Mutating an antibody against a molybdopterin synthase subunit

The binder covers a stretch of exposed β-sheet on the molybdopterin synthase sulfur carrier subunit from Pyrobaculum, along with nearby loops and the end of a helix. Leucine and valine side chains lie on this surface among charged and polar ones.

Target sequence: MRVLVKIFGPKYFGLDTYDVITLVLDLKEGATVGDVMEELEKRYPGLRQKLLRGEEIIPMHDIWVNGRSIYFLQGLKTALAEGDVVQIIPPFGG

The starting binder is an antibody Fv: VH: QVQLVQSGAEVKKPGASVKVSCKASGYTFTNYEIHWVRQAPGQGLEWMGYIDPRDGETKYNEKFKGKATMTSDTSASTAYMELSSLRSDDTAVYYCARTSGYYDPALDYWGQGTTVTVSS VL: DIVMTQSPSTLSASVGDRVTITCKASQSVLTVLAWYQQKPGKAPKLLISDASKLQSGVPSRFSGSGSGTEFTLTISSLQPDDFATYFCQQAFYLPYTFGQGTKLEIK

In silico complex, binder last:
Amino acid sequence: MRVLVKIFGPKYFGLDTYDVITLVLDLKEGATVGDVMEELEKRYPGLRQKLLRGEEIIPMHDIWVNGRSIYFLQGLKTALAEGDVVQIIPPFGG
Amino acid sequence: QVQLVQSGAEVKKPGASVKVSCKASGYTFTNYEIHWVRQAPGQGLEWMGYIDPRDGETKYNEKFKGKATMTSDTSASTAYMELSSLRSDDTAVYYCARTSGYYDPALDYWGQGTTVTVSS
Amino acid sequence: DIVMTQSPSTLSASVGDRVTITCKASQSVLTVLAWYQQKPGKAPKLLISDASKLQSGVPSRFSGSGSGTEFTLTISSLQPDDFATYFCQQAFYLPYTFGQGTKLEIK
Repeated sequence: MRVLVKIFGPKYFGLDTYDVITLVLDLKEGATVGDVMEELEKRYPGLRQKLLRGEEIIPMHDIWVNGRSIYFLQGLKTALAEGDVVQIIPPFGG
Repeated sequence: QVQLVQSGAEVKKPGASVKVSCKASGYTFTNYEIHWVRQAPGQGLEWMGYIDPRDGETKYNEKFKGKATMTSDTSASTAYMELSSLRSDDTAVYYCARTSGYYDPALDYWGQGTTVTVSS
Repeated sequence: DIVMTQSPSTLSASVGDRVTITCKASQSVLTVLAWYQQKPGKAPKLLISDASKLQSGVPSRFSGSGSGTEFTLTISSLQPDDFATYFCQQAFYLPYTFGQGTKLEIK
């Protein structure tokens, strides 16, 4: 199962680029947003702690699946499908 | 100074096999997939598959399943592709190339190509 | 398999011209589209990844745009070094597939 991941504002997450980071992940059928976070942590150690507090998104941050916040879905347990776009959103406002 | 250096040209008869090597330098070999792409004379590019040197995982274009076998030797920072049961339509230039990032599918560095000629 | 169709197949142009090459996918590949340049006897060279991301060392006269099923490569002012064959490649679905190529020739 292939999903597209985009990391917006990577400098905020401590990543050494201003460009949106784009990754294609090959995940098992039935994979979730939580599984995406595990794969991202392998590539970018420390990313999880800048985005999540336990199993919840840190306030003012977000994760979108196809443009919809996982807050309105099943959180990290949100199931993914072929061609889904997962977006990592840096905090808004100040 | 990322570099992929392939083994030299091969001339083979139908039914033989050939093993093409692709030696990597200038980067951590196990952090990047190695992809194989062929180009028949006067033709376009055709993706054959990849190997992940970290765990030896392979994915093949179904067209080349049973024809191509991709392996790697992490201690030598070298990927290999073996072609079996060669036919005249296997005549092509074979390229190795690496991904541009760990999960990034674009191919940013390519070997110089290995010409395989199959003729009677 | 995703079919990638380039147009035109051959393009004749002069130094200084602005040229545009298009690439159409048989279904959406999102933004996962790369452009390569190939000169005779040489390996392809990556110009653009993720539809529009210019690679390091590639001249700024090259640009890419598009998403979904339609993509363009633009060279704003042709230089002698730009006469080559150009390929698009989708890499969202397996197997990865290339367009048939566009040969850019001197007029």

Numbering is sequential along each chain, and binder residues are marked heavy or light. All structures and binding outcomes here are computed predictions, not measurements.

1. The first round mutates G to I at heavy position 101, in CDR-H3, where glycine only grazes target R43. This binder is predicted to outperform the starting design and becomes the running best. Heavy I101 makes a backbone hydrogen bond to target R43, and heavy Y102 gains contact with target Y44. Replacing flexible glycine may steady the loop.

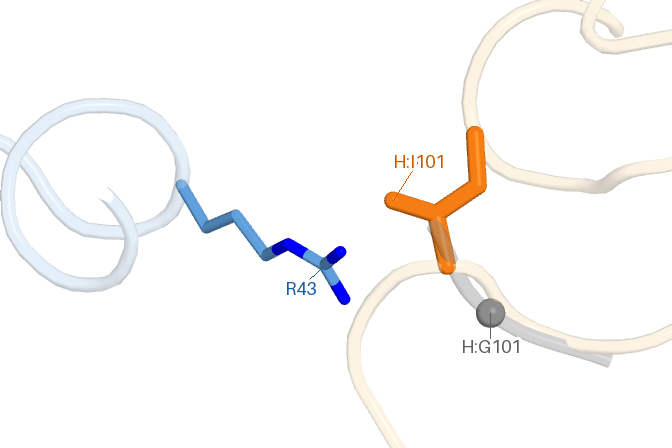
G to I at heavy 101 beside target R43, with the old residue gray, the new orange and the target blue. Each close-up shows one of several predicted models, with close polar atoms joined by dashes; the text follows the consensus of the predictions, so the two can differ.

2. Next come Y to F at heavy position 103, which rests on target T17 and I21, and L to Y at light position 30, against target L4. The pair is predicted to harm binding and is dropped. The phenylalanine keeps both contacts and the tyrosine adds target V85 and G83, but other contacts go, including light K53's salt bridge to target D19. The bulkier light residue may shift the fit, though neither mutation is isolated.

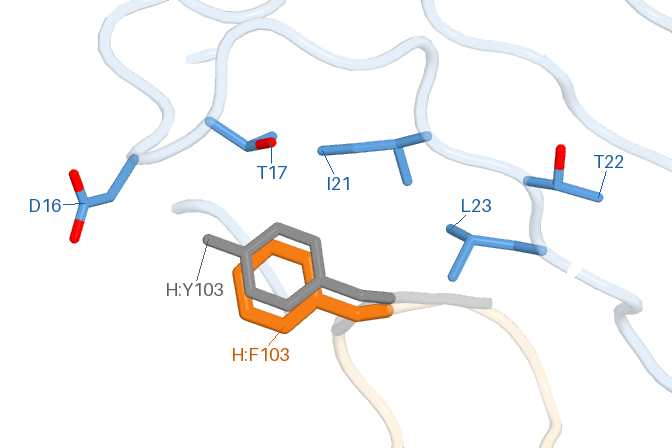
Y to F at heavy 103, near target T17, I21 and T22.

3. This round mutates D to E at heavy position 104, whose backbone hydrogen-bonds to that of target T22. Predicted binding is on par with the running best, which stays. Glutamate keeps the bond and leans on the same threonine. A backbone interaction plausibly tolerates either acid.

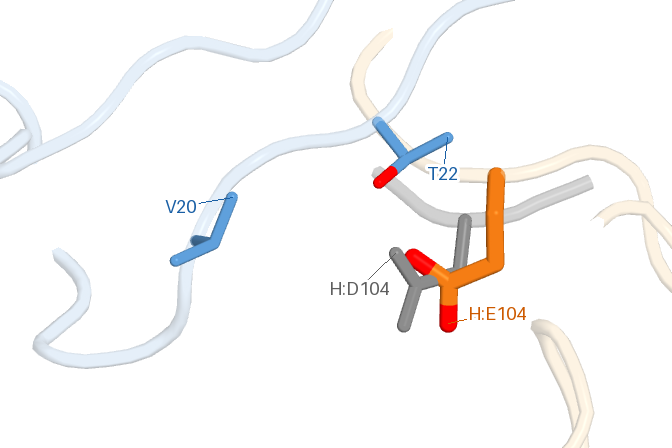
D to E at heavy 104, near target V20 and T22.

4. The light chain takes K to Y at position 53, salt-bridged to target D19, and Y to K at position 93, against target E82. Together they strongly disfavor predicted binding and are discarded. Both new residues merely skim the target, and light F92 loses target V3 and L4. The lost charge pair and looser packing may both contribute.

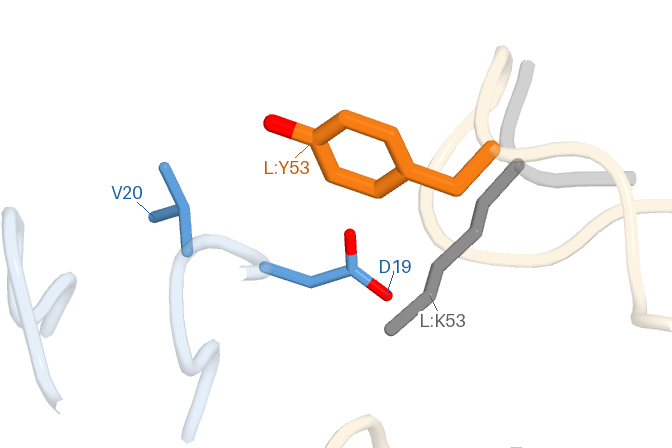
K to Y at light 53, near target D19 and V20.

5. The mutation is F to D at light position 92, in CDR-L3, which contacts target R2, V3, L4, V24 and G83. This binder is predicted to fall far below the running best, and its position on the target becomes uncertain. A small, charged side chain is probably a poor cover for this largely hydrophobic patch.

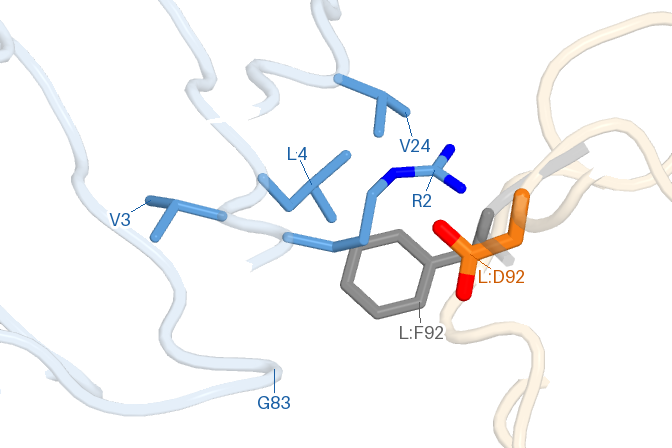
F to D at light 92, near target R2, L4 and V24.

6. Here Y to K at light position 93, against target E82, joins L to D at light position 94, against target R2. The modelled effect is harmful, so neither stays. Lysine forms a salt bridge with target E82, but aspartate finds no lasting partner, and light F92 again loses target V3 and L4. The new charge pair apparently cannot replace the packing.

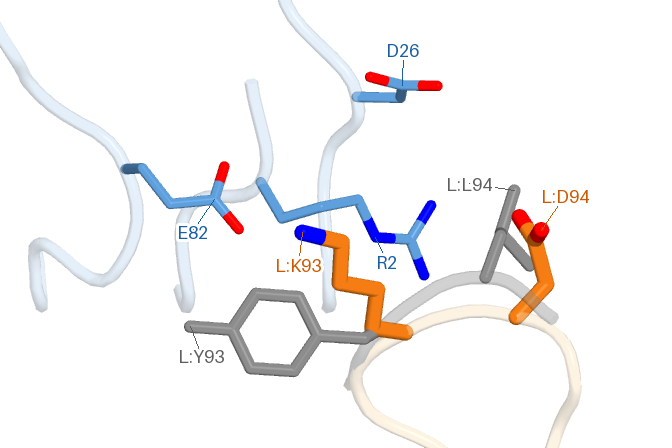
Y to K at light 93 and L to D at light 94, near target R2, D26 and E82.

7. The light chain takes T to D at position 31, hydrogen-bonded to target K6, and L to E at position 94, against target R2. The binder is predicted to be tighter and becomes the running best. Aspartate forms a salt bridge with target K6, while glutamate only brushes target R2. Acids plausibly suit these basic neighbors, but the credit cannot be divided here.

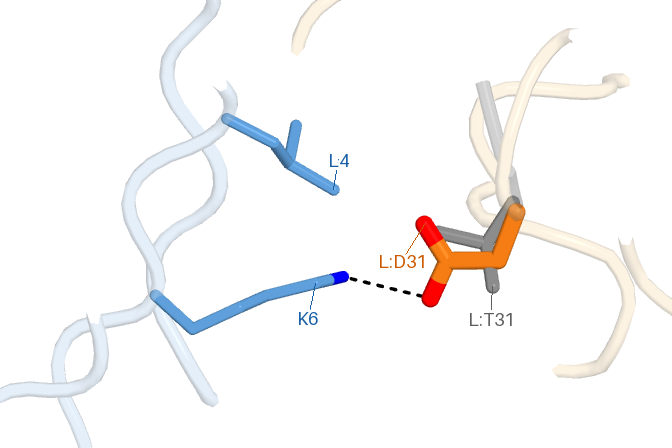
T to D at light 31, near target L4 and K6.

8. This round mutates D to Y at heavy position 55, in CDR-H2, which has no consistent target contact. The mutation disfavors predicted binding and is dropped. Tyrosine finds no partner either, while light D50 loses its salt bridge to target K6. Local contacts do not explain the result.

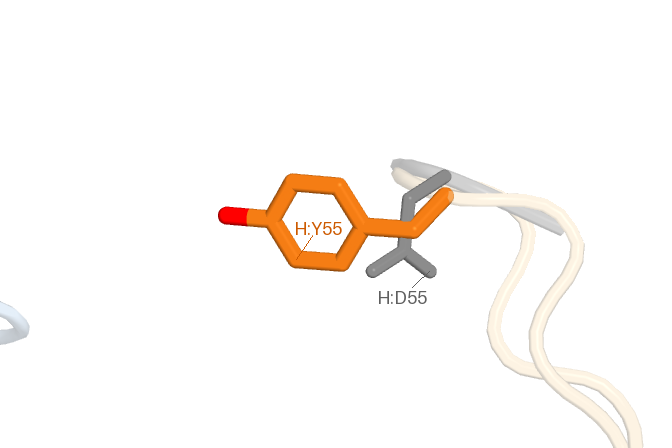
D to Y at heavy 55, with no target residue close enough to draw.

9. Next is A to G at light position 91, in faint contact with target V24. This binder is predicted to underperform the running best. Glycine stays marginal to the interface, yet CDR-H3 loses contacts with target R43 and T22. The alanine may help hold the loops in shape.

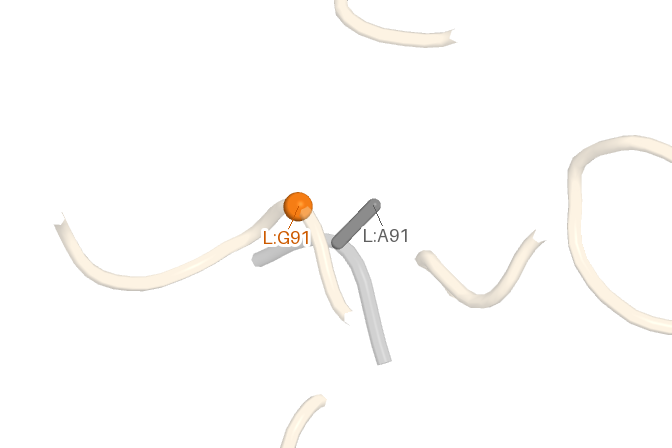
A to G at light 91, with no target residue close enough to draw.

10. Now D to Y at heavy position 55, clear of the target, is combined with A to G at light position 91, grazing target V24. The combination is computed to be harmful and is set aside. Salt bridges to target D26 and R2 appear elsewhere, but CDR-H3 loses contacts with target T17 and T22, which may outweigh them.

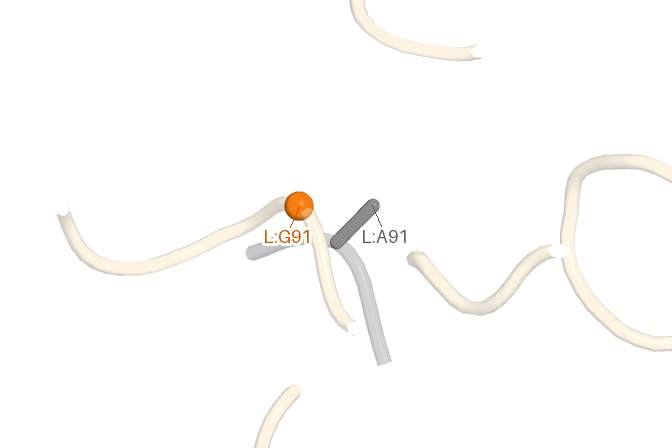
A to G at light 91 in the double mutant, with no target residue drawn.

11. The light chain takes V to A at position 32 and F to L at position 92, both lying against target L4 and V24. Predicted binding is far looser than for the running best, and no reliable arrangement emerges. Both replacements are hydrophobic but smaller, suggesting that this patch needs bulk as well.

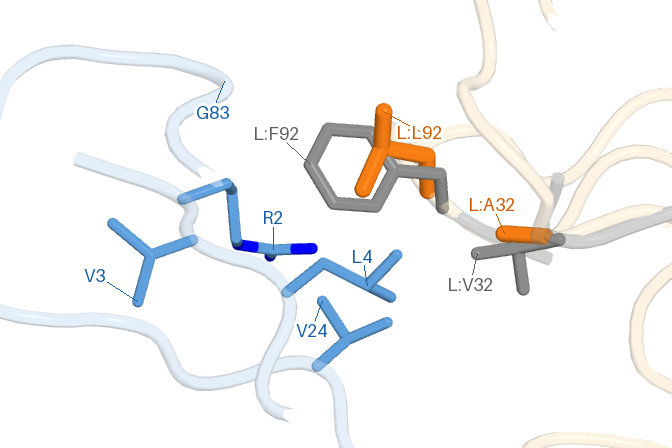
V to A at light 32 and F to L at light 92, near target R2, L4 and V24.

12. The heavy chain takes T to E at position 99, without lasting target contact, and D to E at position 104, now just brushing target T22. The pair favors predicted binding and gives a new running best. Neither glutamate adds a contact, although light K53 regains its salt bridge to target D19. The position 104 mutation was neutral earlier, hinting at position 99 or the combination, but the mechanism is unclear.

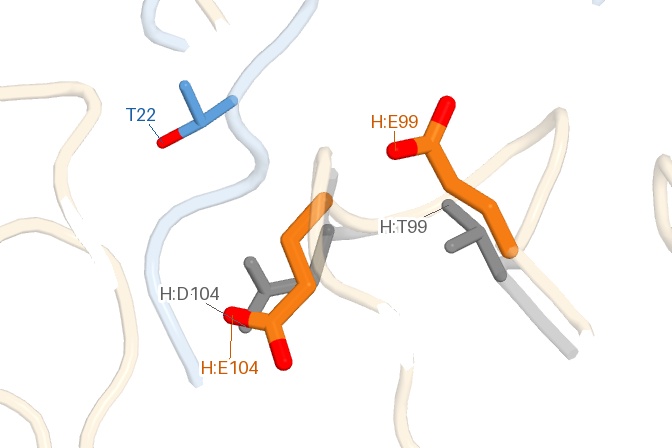
T to E at heavy 99 and D to E at heavy 104, with target T22.

13. This round pairs I to Y at heavy position 101, backbone-bonded to target R43, with D to I at light position 31, salt-bridged to target K6. This binder is predicted to trail the running best by a wide margin. Tyrosine keeps the bond and adds packing, while isoleucine gives up the salt bridge. CDR-H3 also loses contacts with target T22, so a shifted loop may contribute.

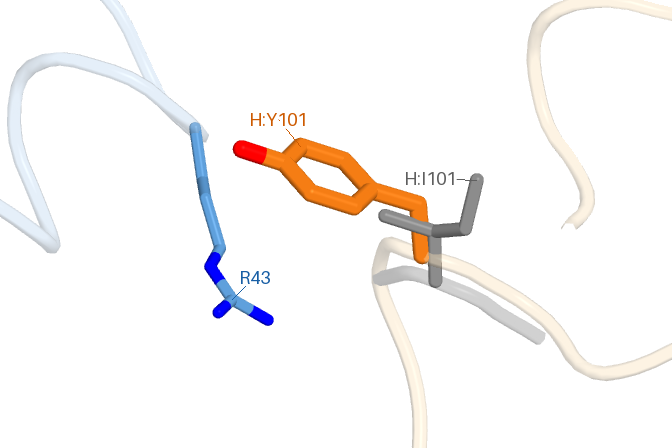
I to Y at heavy 101, near target R43.

14. The light chain takes A to V at position 91, skimming target R2 and V24, and Y to E at position 93, which contacts target R2 and E82. The predicted harm is large, and both are discarded. No dependable complex emerges, so crowding by valine and repulsion from target E82 are only possibilities.

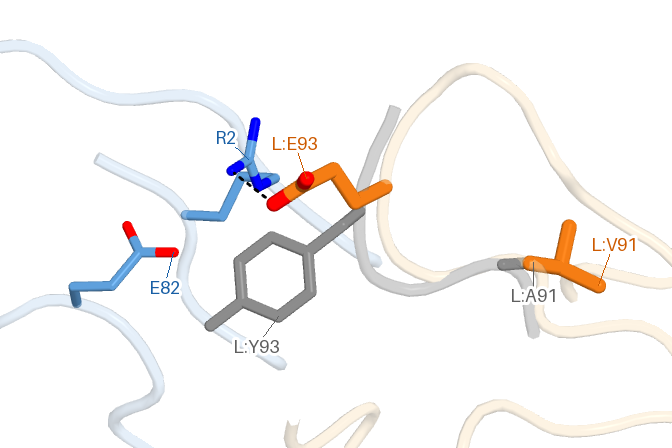
A to V at light 91 and Y to E at light 93, near target R2 and E82.

15. The heavy chain takes Y to N at position 102, against target R43 and Y44, and E to D at position 104, grazing target T22. Binding is expected to be much looser than for the running best. Asparagine keeps target Y44 but loses target R43, while aspartate hydrogen-bonds to target T22. Since the acids were interchangeable in round 3, the missing ring is the likelier cause.

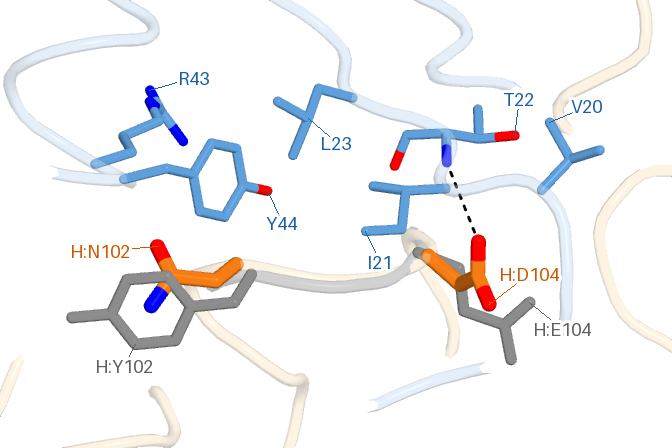
Y to N at heavy 102 and E to D at heavy 104, near target T22, R43 and Y44.

16. This round mutates D to T at light position 31, the salt-bridge partner of target K6. Its predicted influence is neutral, and the running best keeps aspartate. Threonine hardly reaches target L4 and K6. The bridge thus seems dispensable here, hinting that light E94 mattered more in round 7.

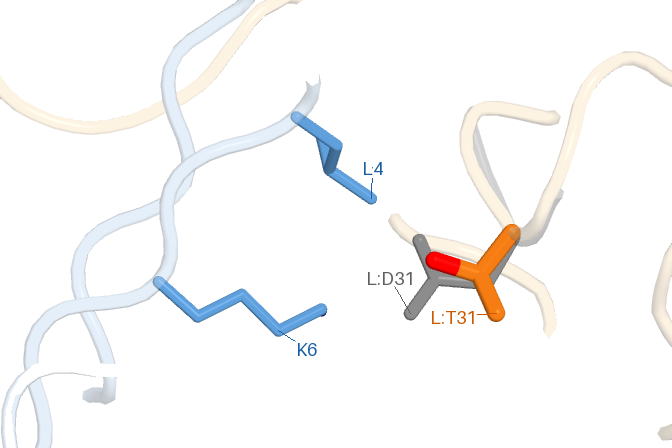
D to T at light 31, near target L4 and K6.

17. Next come I to D at heavy position 101, backbone-bonded to target R43, and L to M at light position 30, against target L4. This binder is predicted to fall well short of the running best. Methionine keeps its contact, but aspartate loses the bond and heavy Y102 slips off target R43. That suggests a disturbed CDR-H3, without isolating either mutation.

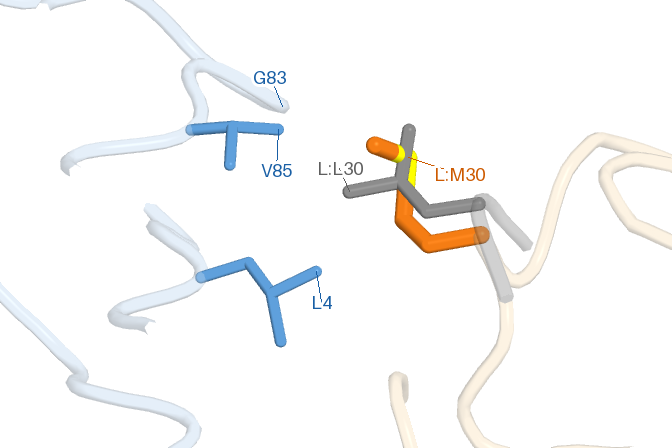
L to M at light 30, near target L4, G83 and V85.

18. The light chain takes K to R at position 53, salt-bridged to target D19, and A to G at position 91, brushing target R2 and V24. The pair disfavors modelled binding and is dropped. Arginine keeps the bridge and glycine gains a backbone hydrogen bond to target R2. However, CDR-H3 loses target R43 as in round 9, which points toward the glycine.

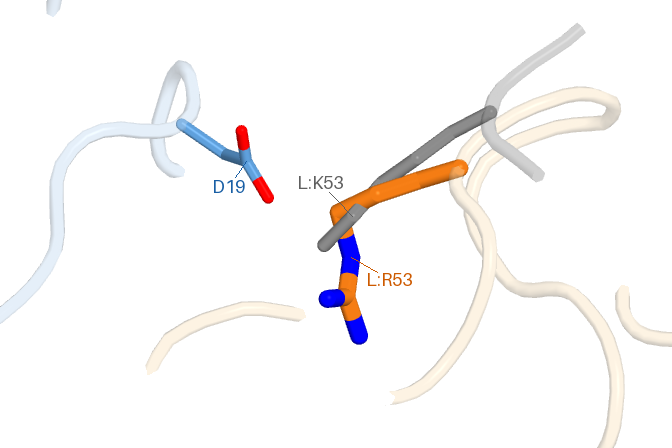
K to R at light 53, near target D19.

The best design overall comes from round 12 and is predicted to bind far better than the start. It carries heavy E99, I101 and E104 with light D31 and E94.

Final sequence: VH: QVQLVQSGAEVKKPGASVKVSCKASGYTFTNYEIHWVRQAPGQGLEWMGYIDPRDGETKYNEKFKGKATMTSDTSASTAYMELSSLRSDDTAVYYCARESIYYEPALDYWGQGTTVTVSS VL: DIVMTQSPSTLSASVGDRVTITCKASQSVLDVLAWYQQKPGKAPKLLISDASKLQSGVPSRFSGSGSGTEFTLTISSLQPDDFATYFCQQAFYEPYTFGQGTKLEIK

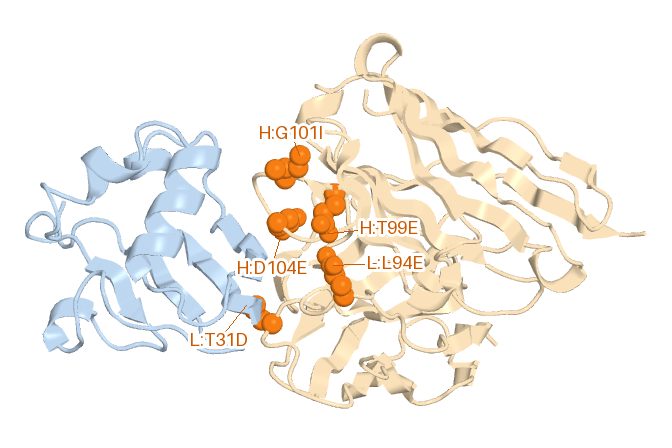
The final complex, with the target pale blue, the binder pale orange and mutated side chains as orange spheres.

The predictions favor a large hydrophobic cover over target L4 and V24, supplied by light F92 with light V32 and L30 alongside. Around target R43 and Y44, they favor isoleucine over glycine at heavy 101 and probably an aromatic ring at heavy 102. Heavy Y103 and P105 hold the strand at target T22, and either acid seems acceptable at heavy 104.

Around this core, the favored design matches charges: light E94 with target R2, light D50 and D31 with target K6, and light K53 with target D19. Threonine also serves at light 31. The predictions argue against aspartate at light 92, shrinking light 32 and 92 together, glycine at light 91 and tyrosine at heavy 55. Every pair that replaces light Y93 also fares worse, even when it adds a salt bridge, so new contacts are best weighed against those lost elsewhere.